Researcher: The target is protein MIX23 from Strongyloididae: MSSVPVNCLDFQSFENALEKLRKNDDKVIFRLNCEIPTKSFSMKNNDVSSICSQIENEFKKLQQERYNIIERCLDENKKMYNDLSSKDSSNYELKNILNRIRLIKREKSVEEVIESQTQKLMSERCKKELYK

The starting nanobody, numbered sequentially along its chain, is: QVQLVESGGGLVQSGDSLRLSCTASGRSISNYLVGWYRQAPGKRRELVADINSRGRPNYADSVKGRFTISRDNTKDTVYLQMNSLKPEDTAVYYCNADDFEEGEEYWGKGTQVTVSS

Predicted starting complex, target first:
Amino acid sequence: MSSVPVNCLDFQSFENALEKLRKNDDKVIFRLNCEIPTKSFSMKNNDVSSICSQIENEFKKLQQERYNIIERCLDENKKMYNDLSSKDSSNYELKNILNRIRLIKREKSVEEVIESQTQKLMSERCKKELYK
Amino acid sequence: QVQLVESGGGLVQSGDSLRLSCTASGRSISNYLVGWYRQAPGKRRELVADINSRGRPNYADSVKGRFTISRDNTKDTVYLQMNSLKPEDTAVYYCNADDFEEGEEYWGKGTQVTVSS
């Protein structure tokens, strides 16, 4: 899987790359719906548990990829801020970097919400009591 | 967790001077980019002046030569000396402090400055 090129110092580039990566969750949700129907009373608990574990691992892998890009871009912008600040760059340039860091942190908060929603989905669809 | 408290606003006449203060509590803002913004009724909030952690000031064109921003990190306070005030300077003045480490931006509640002709 090739990574999308990301210019961390351009928020639109970062946002576009993150959006594309977030859409990969749709494929895993589709697999979940195909393999764990809401009425799976003919399936064994062991079969559901195995499938749910695989799907959960796929979500975690995708989430980690997005988290890595978010943290890398935060780190790159913080390093740029420190570098420009030590060179006495204009306050306008420093503020632009600070604004970009804030926007990236907002995307990190969105990622945390997505993770929480995914955990709720997996709990609802993979709850063992539904297959007793 | 930074609280910013502005002071020094008031009603003055054209040509007068005022000195605004913005004092931080909770955490030191010595490493922050700190600025004064103003908002007149019906207008967008605009930058008046800011000062970086190394003490470099920046000013809006409309206030250059009349306003001076400075900071005293031992008091966690940033000042805006406003000379030769004009009715156009009438606005609510807000202090802003911006922290790159946490990505947090803090605003004060504002102080009213009214300049009568």
């Amino acid at each position: 899987m090739s990574s999308v090129p990301v210019n961390c110092l351009d928020f639109q580039s970062f946002e576009n790359a993150l959006e594309k990566l977030r859409k990969n969750d749709d494929k895993v949700i589709f697999r979940l719906n195909c393999e764990i129907p809401t009425k799976s009373f003919s399936m064994k608990n062991n079969d559901v548990s195995s499938i749910c574990s695989q799907i959960e691992n796929e979500f975690k892998k995708l989430q980690q990829e997005r988290y890595n890009i978010i943290e890398r871009c935060l780190d790159e912008n913080k390093k740029m801020y420190n570098d420009l600040s030590s060179k006495d760059s204009s306050n306008y340039e420093l503020k632009n970097i600070l604004n970009r860091i804030r926007l990236i942190k907002r995307e990190k908060s969105v990622e945390e919400v997505i993770e929480s929603q995914t955990q709720k989905l997996m709990s609802e669809r993979c709850k063992k009591e539904l297959y007793k | 967790q930074v609280q910013l408290v502005e002071s020094g606003g008031g009603l003055v006449q054209s040509g007068d001077s005022l000195r605004l203060s913005c004092t931080a509590s909770g955490r030191s803002i010595s490493n922050y980019l700190v600025g004064w913004y103003r908002q007149a009724p019906g207008k967008r909030r605009e930058l008046v002046a800011d000062i970086n952690s190394r003490g470099r000031p920046n000013y809006a064109d409309s206030v250059k030569g009349r306003f001076t921003i400075s900071r005293d990190n031992t008091k966690d306070t940033v000042y805006l000396q406003m000379n030769s005030l004009k009715p156009e300077d009438t606005a609510v003045y807000y202090c802003n402090a911006d922290d790159f480490e946490e990505g947090e931006e803090y605003w004060g509640k504002g102080t009213q400055v009214t300049v009568s002709s």

Modeller: However plausible they look, all the structures and binding effects here are predictions, not measurements.

Researcher: The first step combines Leu33Val in CDR1, Asn58Tyr in CDR2 and Gly103Val in CDR3. Leu33 packs against the target's Asn91, Lys95 and Leu98, Asn58 rests on its Asn91, and Gly103 grazes its Ile101, Arg102 and Lys105. What happens?

Modeller: The combination is predicted to be severely damaging. No reliable pose emerges, so there are no new contacts to read and no single substitution to blame. The starting sequence remains the working design.

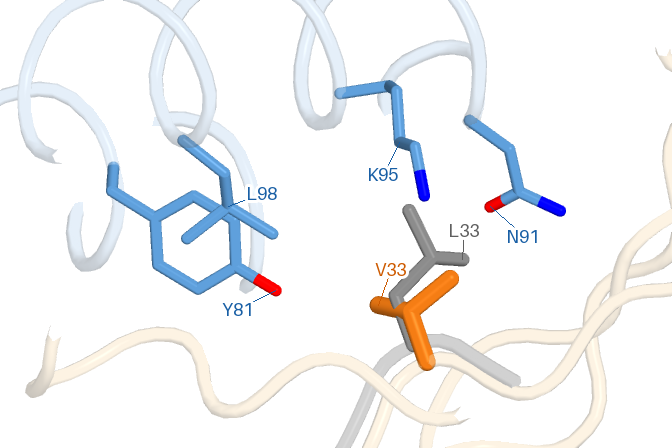
Leu33Val near the target's Tyr81, Asn91, Lys95 and Leu98, with the old side chain gray, the new one orange and target residues blue. The close-ups each come from a single predicted structure, whose polar contacts are dashed; the discussion ignores those that don't recur across predictions.

Researcher: What about Asn58Asp, Asp98Gly and Glu101Leu? In CDR3, Asp98 forms salt bridges with the target's Lys95 and Arg102 and touches its Leu98, while Glu101's backbone hydrogen-bonds to its Lys78. Asn58 still rests on the target's Asn91.

Modeller: This is a better predicted binder and becomes the working design. Asp58 adds a hydrogen bond to the backbone of the target's Asn91, Leu101 keeps the bond to Lys78, and Gly98 only brushes Leu98. The binder's Leu33 now reaches the target's Leu94, Asp50 gains a backbone bond to Asn91, and Arg56 pairs with Asp88, though Phe100 leaves Leu98. A better-seated CDR1 and CDR2 may outweigh the lost salt bridges, but the credit cannot be divided.

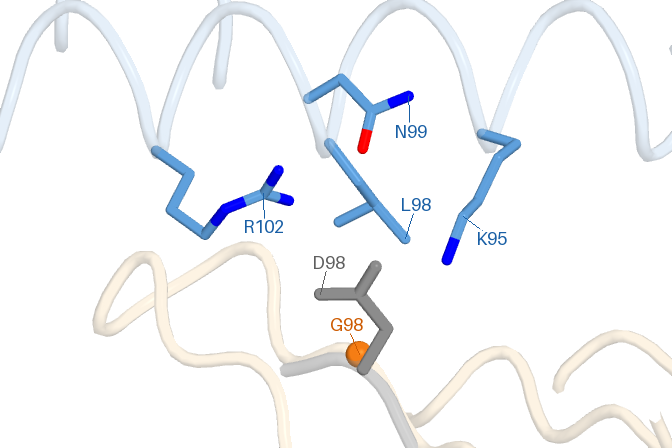
Asp98Gly with the target's Lys95, Leu98, Asn99 and Arg102.

Researcher: Next are Tyr32Phe and Phe100Tyr. Tyr32, in CDR1, has no lasting target contact, and Phe100 lies against the target's Lys78, Tyr81 and Asn82.

Modeller: The pair ranks better, and both are carried forward. Phe32 makes no steady contact either. Tyr100 keeps the ring's packing, and its hydroxyl hydrogen-bonds to the target's Asn82. That bond could help, although it comes and goes between models, and Phe32 might contribute indirectly.

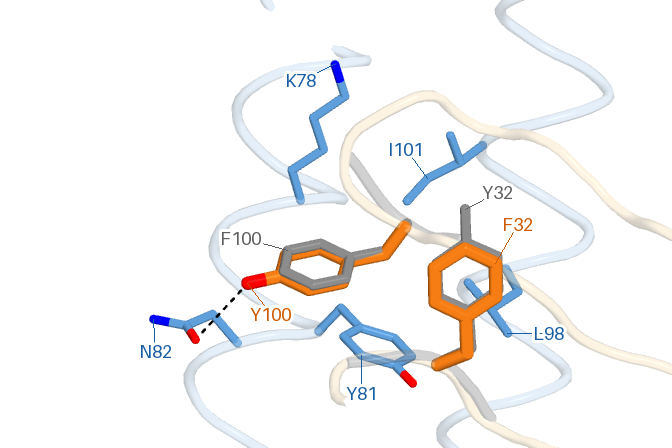
Phe100Tyr and Tyr32Phe, with the target's Lys78, Tyr81, Asn82, Leu98 and Ile101.

Researcher: And Asn96Gln with Glu102Trp, both in CDR3? Asn96 hydrogen-bonds to the target's Lys95, and Glu102's backbone to its Lys105.

Modeller: That is a predicted loss, so neither is kept. Trp102 retains the backbone bond, but Gln96 loses hold of the target. The target's Lys95 trades its salt bridge with the binder's Glu105 for contacts with the binder's Tyr37 and Asp50. The longer glutamine may disturb that lysine's partners, though tryptophan could also be costly.

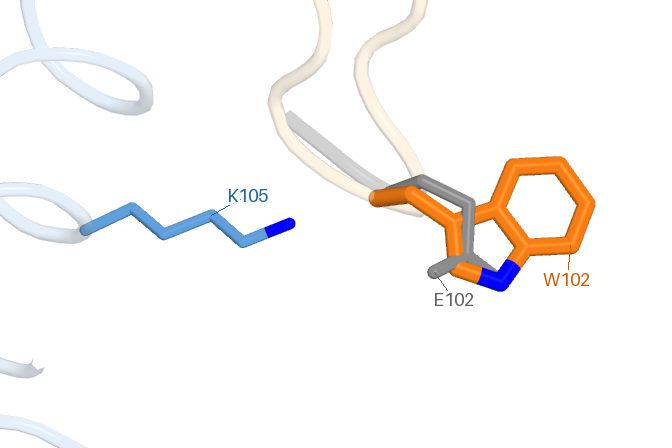
Glu102Trp with the target's Lys105.

Researcher: How does Arg56Tyr fare? This CDR2 arginine packs and forms a salt bridge with the target's Asp88, and its backbone bonds to Asn91.

Modeller: It is predicted to be tolerated, ranking about level, and the working design keeps arginine. Tyr56 loses the Asp88 contacts but holds the backbone bond, which suggests that this salt bridge is dispensable.

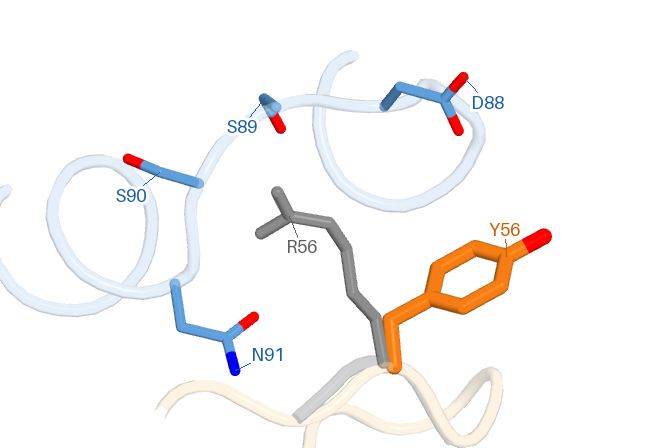
Arg56Tyr with the target's Asp88, Ser89, Ser90 and Asn91.

Researcher: Then Glu102Lys reverses a charge, at a residue whose contact is the backbone bond to the target's Lys105.

Modeller: It is predicted to be advantageous, and Lys102 joins the working design. The backbone bond is unchanged and nothing new appears, so the contacts do not explain the gain. Nor does simple charge pairing, since the target's Lys105 and Arg102 are positive too.

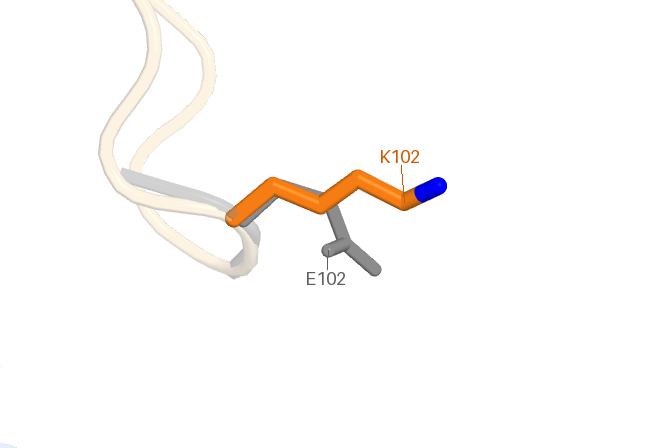
Glu102Lys, with no target residue close enough to be drawn.

Researcher: Asp58Asn restores the starting residue. Asp58 packs against the target's Asn91 and bonds to its backbone. What changes?

Modeller: The ranking is essentially unchanged, and Asp58 stays. Asn58 keeps the packing without the hydrogen bond. The binder's Asp50 also loses its backbone bond to Asn91, while Tyr100 shows its bond to Asn82. Either residue seems to suit position 58, hinting that the earlier gain owed more to Gly98, Leu101 or both.

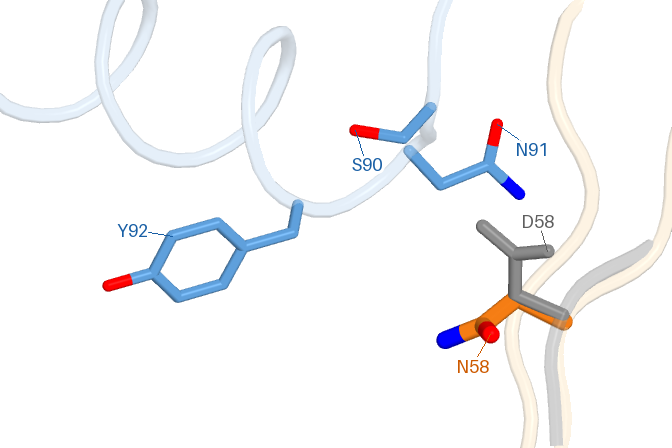
Asp58Asn with the target's Ser90, Asn91 and Tyr92.

Researcher: What of Asn52Gly with Gly103Ala? Asn52, in CDR2, hydrogen-bonds to the target's Asn91, and Gly103 lightly touches its Ile101, Arg102 and Lys105.

Modeller: This variant is far inferior by the score and is dropped. It has no dependable pose. Removing a polar partner of Asn91 could be responsible, as could adding a methyl group where CDR3 passes the target's helix.

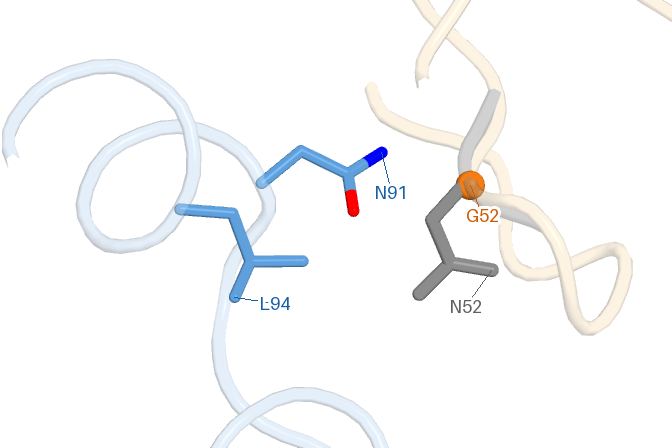
Asn52Gly, laid onto the earlier design's pose, with the target's Asn91 and Leu94.

Researcher: Now Leu33Val comes alone. In the working design, Leu33 sits against the target's Asn91, Leu94 and Lys95.

Modeller: It is a much poorer predicted binder, so leucine stays. Val33 reaches only Lys95. That target lysine again turns to the binder's Tyr37 and Asp50, leaving Asn96 and Glu105, and Tyr100's bond to Asn82 does not rescue the design. Valine is probably too short to fill the space leucine occupies.

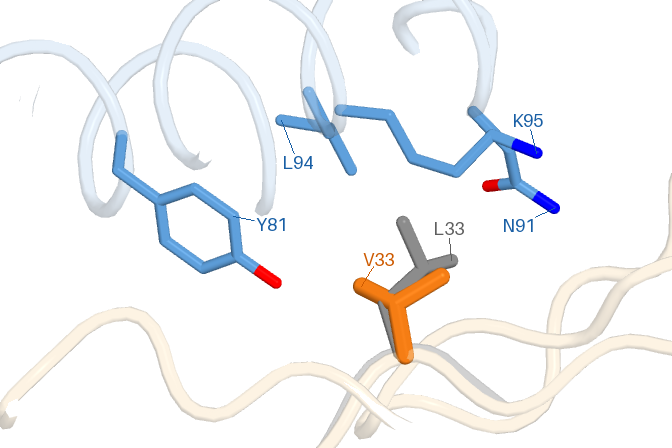
Leu33Val with the target's Tyr81, Asn91, Leu94 and Lys95.

Researcher: And Leu101His, where the binder's backbone bonds to the target's Lys78?

Modeller: It ranks worse and is not adopted. His101 keeps that bond, and Tyr100 bonds to Asn82, so the contacts leave the loss unexplained. A nonpolar side chain may simply suit this part of the loop.

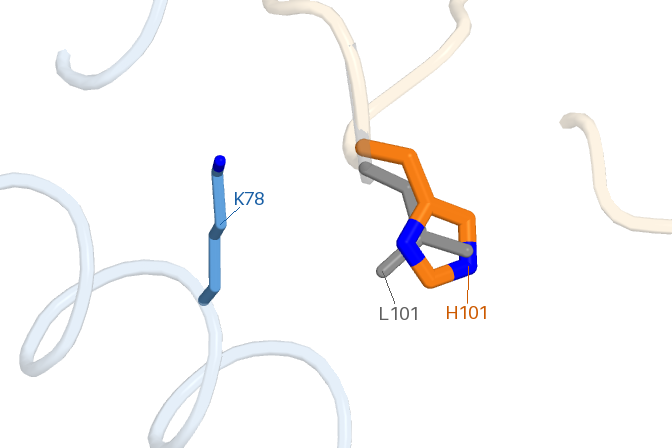
Leu101His with the target's Lys78.

Researcher: Consider Arg56Leu with Glu105Trp. Arg56 engages the target's Asp88, Ser89 and Asn91. Glu105, in CDR3, forms salt bridges with its Lys95 and Arg102 and packs against that arginine.

Modeller: The predicted loss is large, and both are discarded. The complex has no trustworthy pose. Since position 56 accepts tyrosine, I suspect the removal of Glu105's negative charge beside those basic residues, but neither substitution is isolated.

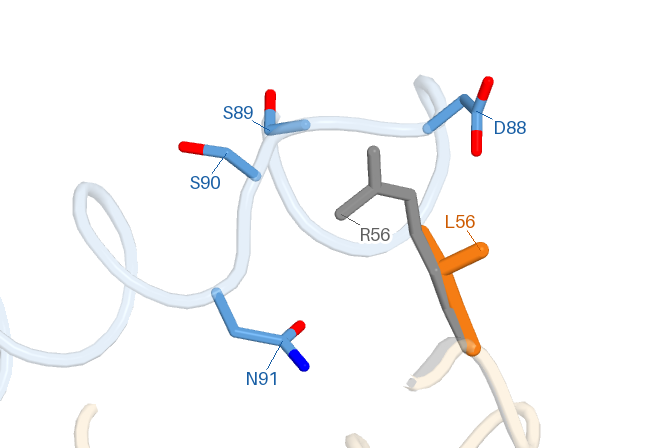
Arg56Leu, laid onto the earlier design's pose, with the target's Asp88, Ser89, Ser90 and Asn91.

Researcher: What about Arg54Leu with Lys102Asp? Arg54, in CDR2, bonds to the backbone of the target's Ser85 and rests on Ser86. Lys102 has its backbone bond to the target's Lys105.

Modeller: Together they rank far worse, leaving the working design as it is. Leu54 still touches Ser86, but its side chain cannot hydrogen-bond to Ser85. Asp102 keeps the backbone bond, while the binder's Glu105 stops packing against the target's Arg102. Both could matter, as lysine also outranks the acidic glutamate at binder position 102.

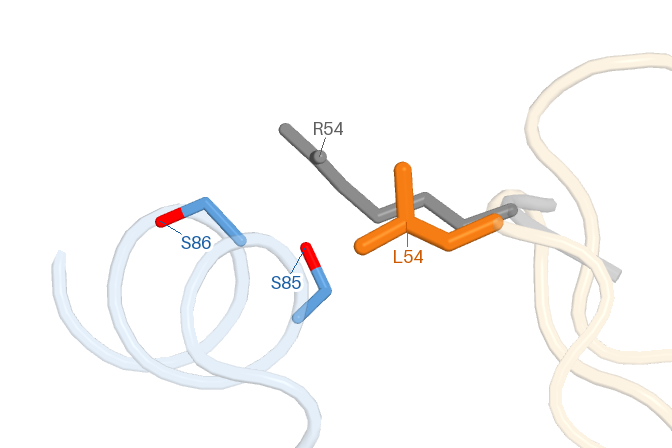
Arg54Leu with the target's Ser85 and Ser86.

Researcher: How do Arg56Phe and Tyr100Phe do? Arg56 contacts the target's Asp88, Ser89 and Asn91, and Tyr100 lies against its Lys78, Tyr81, Asn82 and Leu98.

Modeller: They are predicted to be highly damaging and are set aside. No convincing pose is found. Earlier designs dock with Phe100, and Tyr56 is tolerated, so the size of the loss is hard to explain. Perhaps these positions cannot both give up their polar groups.

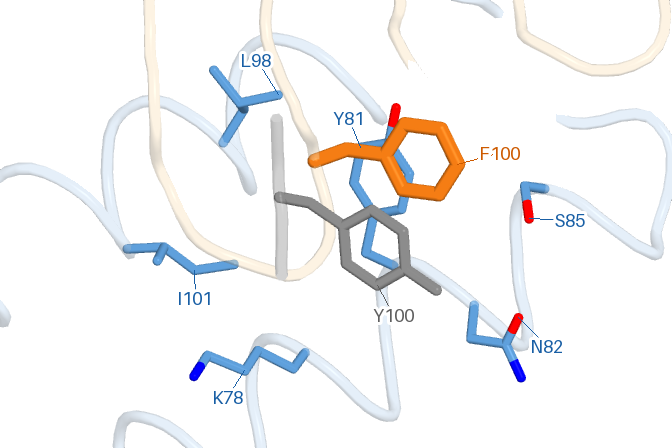
Tyr100Phe, laid onto the earlier design's pose, with the target's Lys78, Tyr81, Asn82, Ser85, Leu98 and Ile101.

Researcher: Then Gly103Leu, by itself. The glycine only skims the target's Ile101, Arg102 and Lys105.

Modeller: The result is a far poorer predicted binder, so glycine stays. This substitution alone is enough to leave no reliable pose. There may be no room for a side chain against the helix, or the loop may need a backbone shape that glycine adopts most easily.

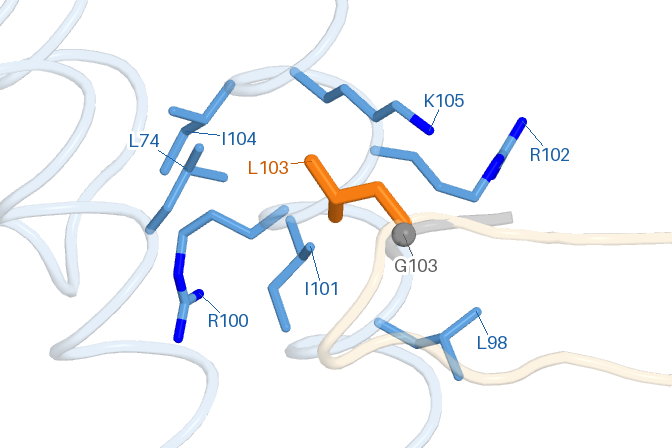
Gly103Leu, laid onto the earlier design's pose, with target residues including Leu98, Ile101, Arg102 and Lys105.

Researcher: And Asp99Ala with Gly103Asn? Asp99, in CDR3, just brushes the target's Leu98, and Gly103 has the same light contacts as before.

Modeller: The pair is greatly inferior by the score and is not kept. Again the pose is unresolved. Asp99Ala may contribute, but every variant replacing Gly103 fares this way, whether with alanine, valine, leucine or asparagine, which points to a need for glycine.

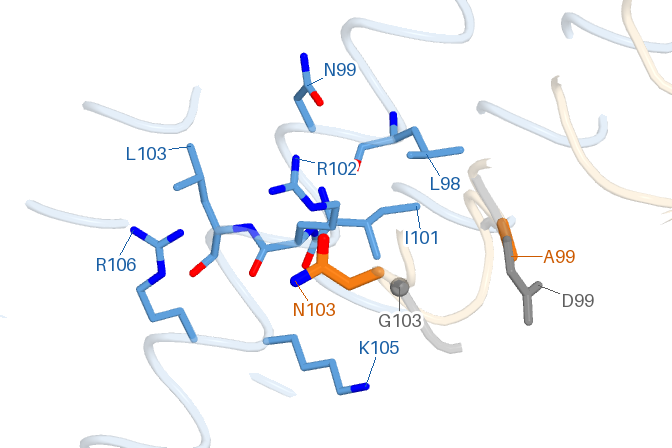
Gly103Asn and Asp99Ala, laid onto the earlier design's pose, with target residues including Leu98, Ile101, Arg102 and Lys105.

Researcher: Which design is best overall?

Modeller: The one carrying Tyr32Phe, Asn58Asp, Asp98Gly, Phe100Tyr, Glu101Leu and Glu102Lys. It ranks far better than the start, with a moderately confident predicted interface: QVQLVESGGGLVQSGDSLRLSCTASGRSISNFLVGWYRQAPGKRRELVADINSRGRPDYADSVKGRFTISRDNTKDTVYLQMNSLKPEDTAVYYCNAGDYLKGEEYWGKGTQVTVSS

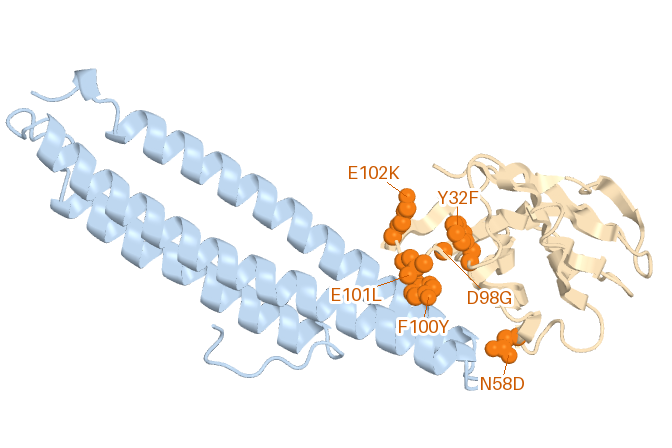
The final complex, with the target pale blue, the binder pale orange and side chains that differ from the start as orange spheres.

Researcher: So what does this target want from a binder?

Modeller: The predictions favor leucine at binder position 33, filling the space by the target's Asn91, Leu94 and Lys95. They favor polar CDR2 residues, with Asp50, Asn52 and Asp58 around the target's Asn91 and Arg54 reaching its Ser85. Position 58 also accepts asparagine, and 56 takes arginine or tyrosine.

In CDR3, they favor Tyr100 against the target's Lys78, Tyr81, Asn82 and Leu98. The target's basic residues meet polar or acidic partners: the binder's Asn96 meets Lys95, its Glu105 meets Lys95 and Arg102, and its Glu104 meets Lys105. Yet more acid is not always better, since the best design has Gly98, Leu101 and Lys102 in place of acidic residues.

The clearest things to avoid are shortening Leu33 and giving Gly103 a side chain, followed by histidine at binder position 101. Replacing the binder's Asn52, Arg54, Asn96 or Glu105 also looks risky, though that evidence comes only from combined substitutions.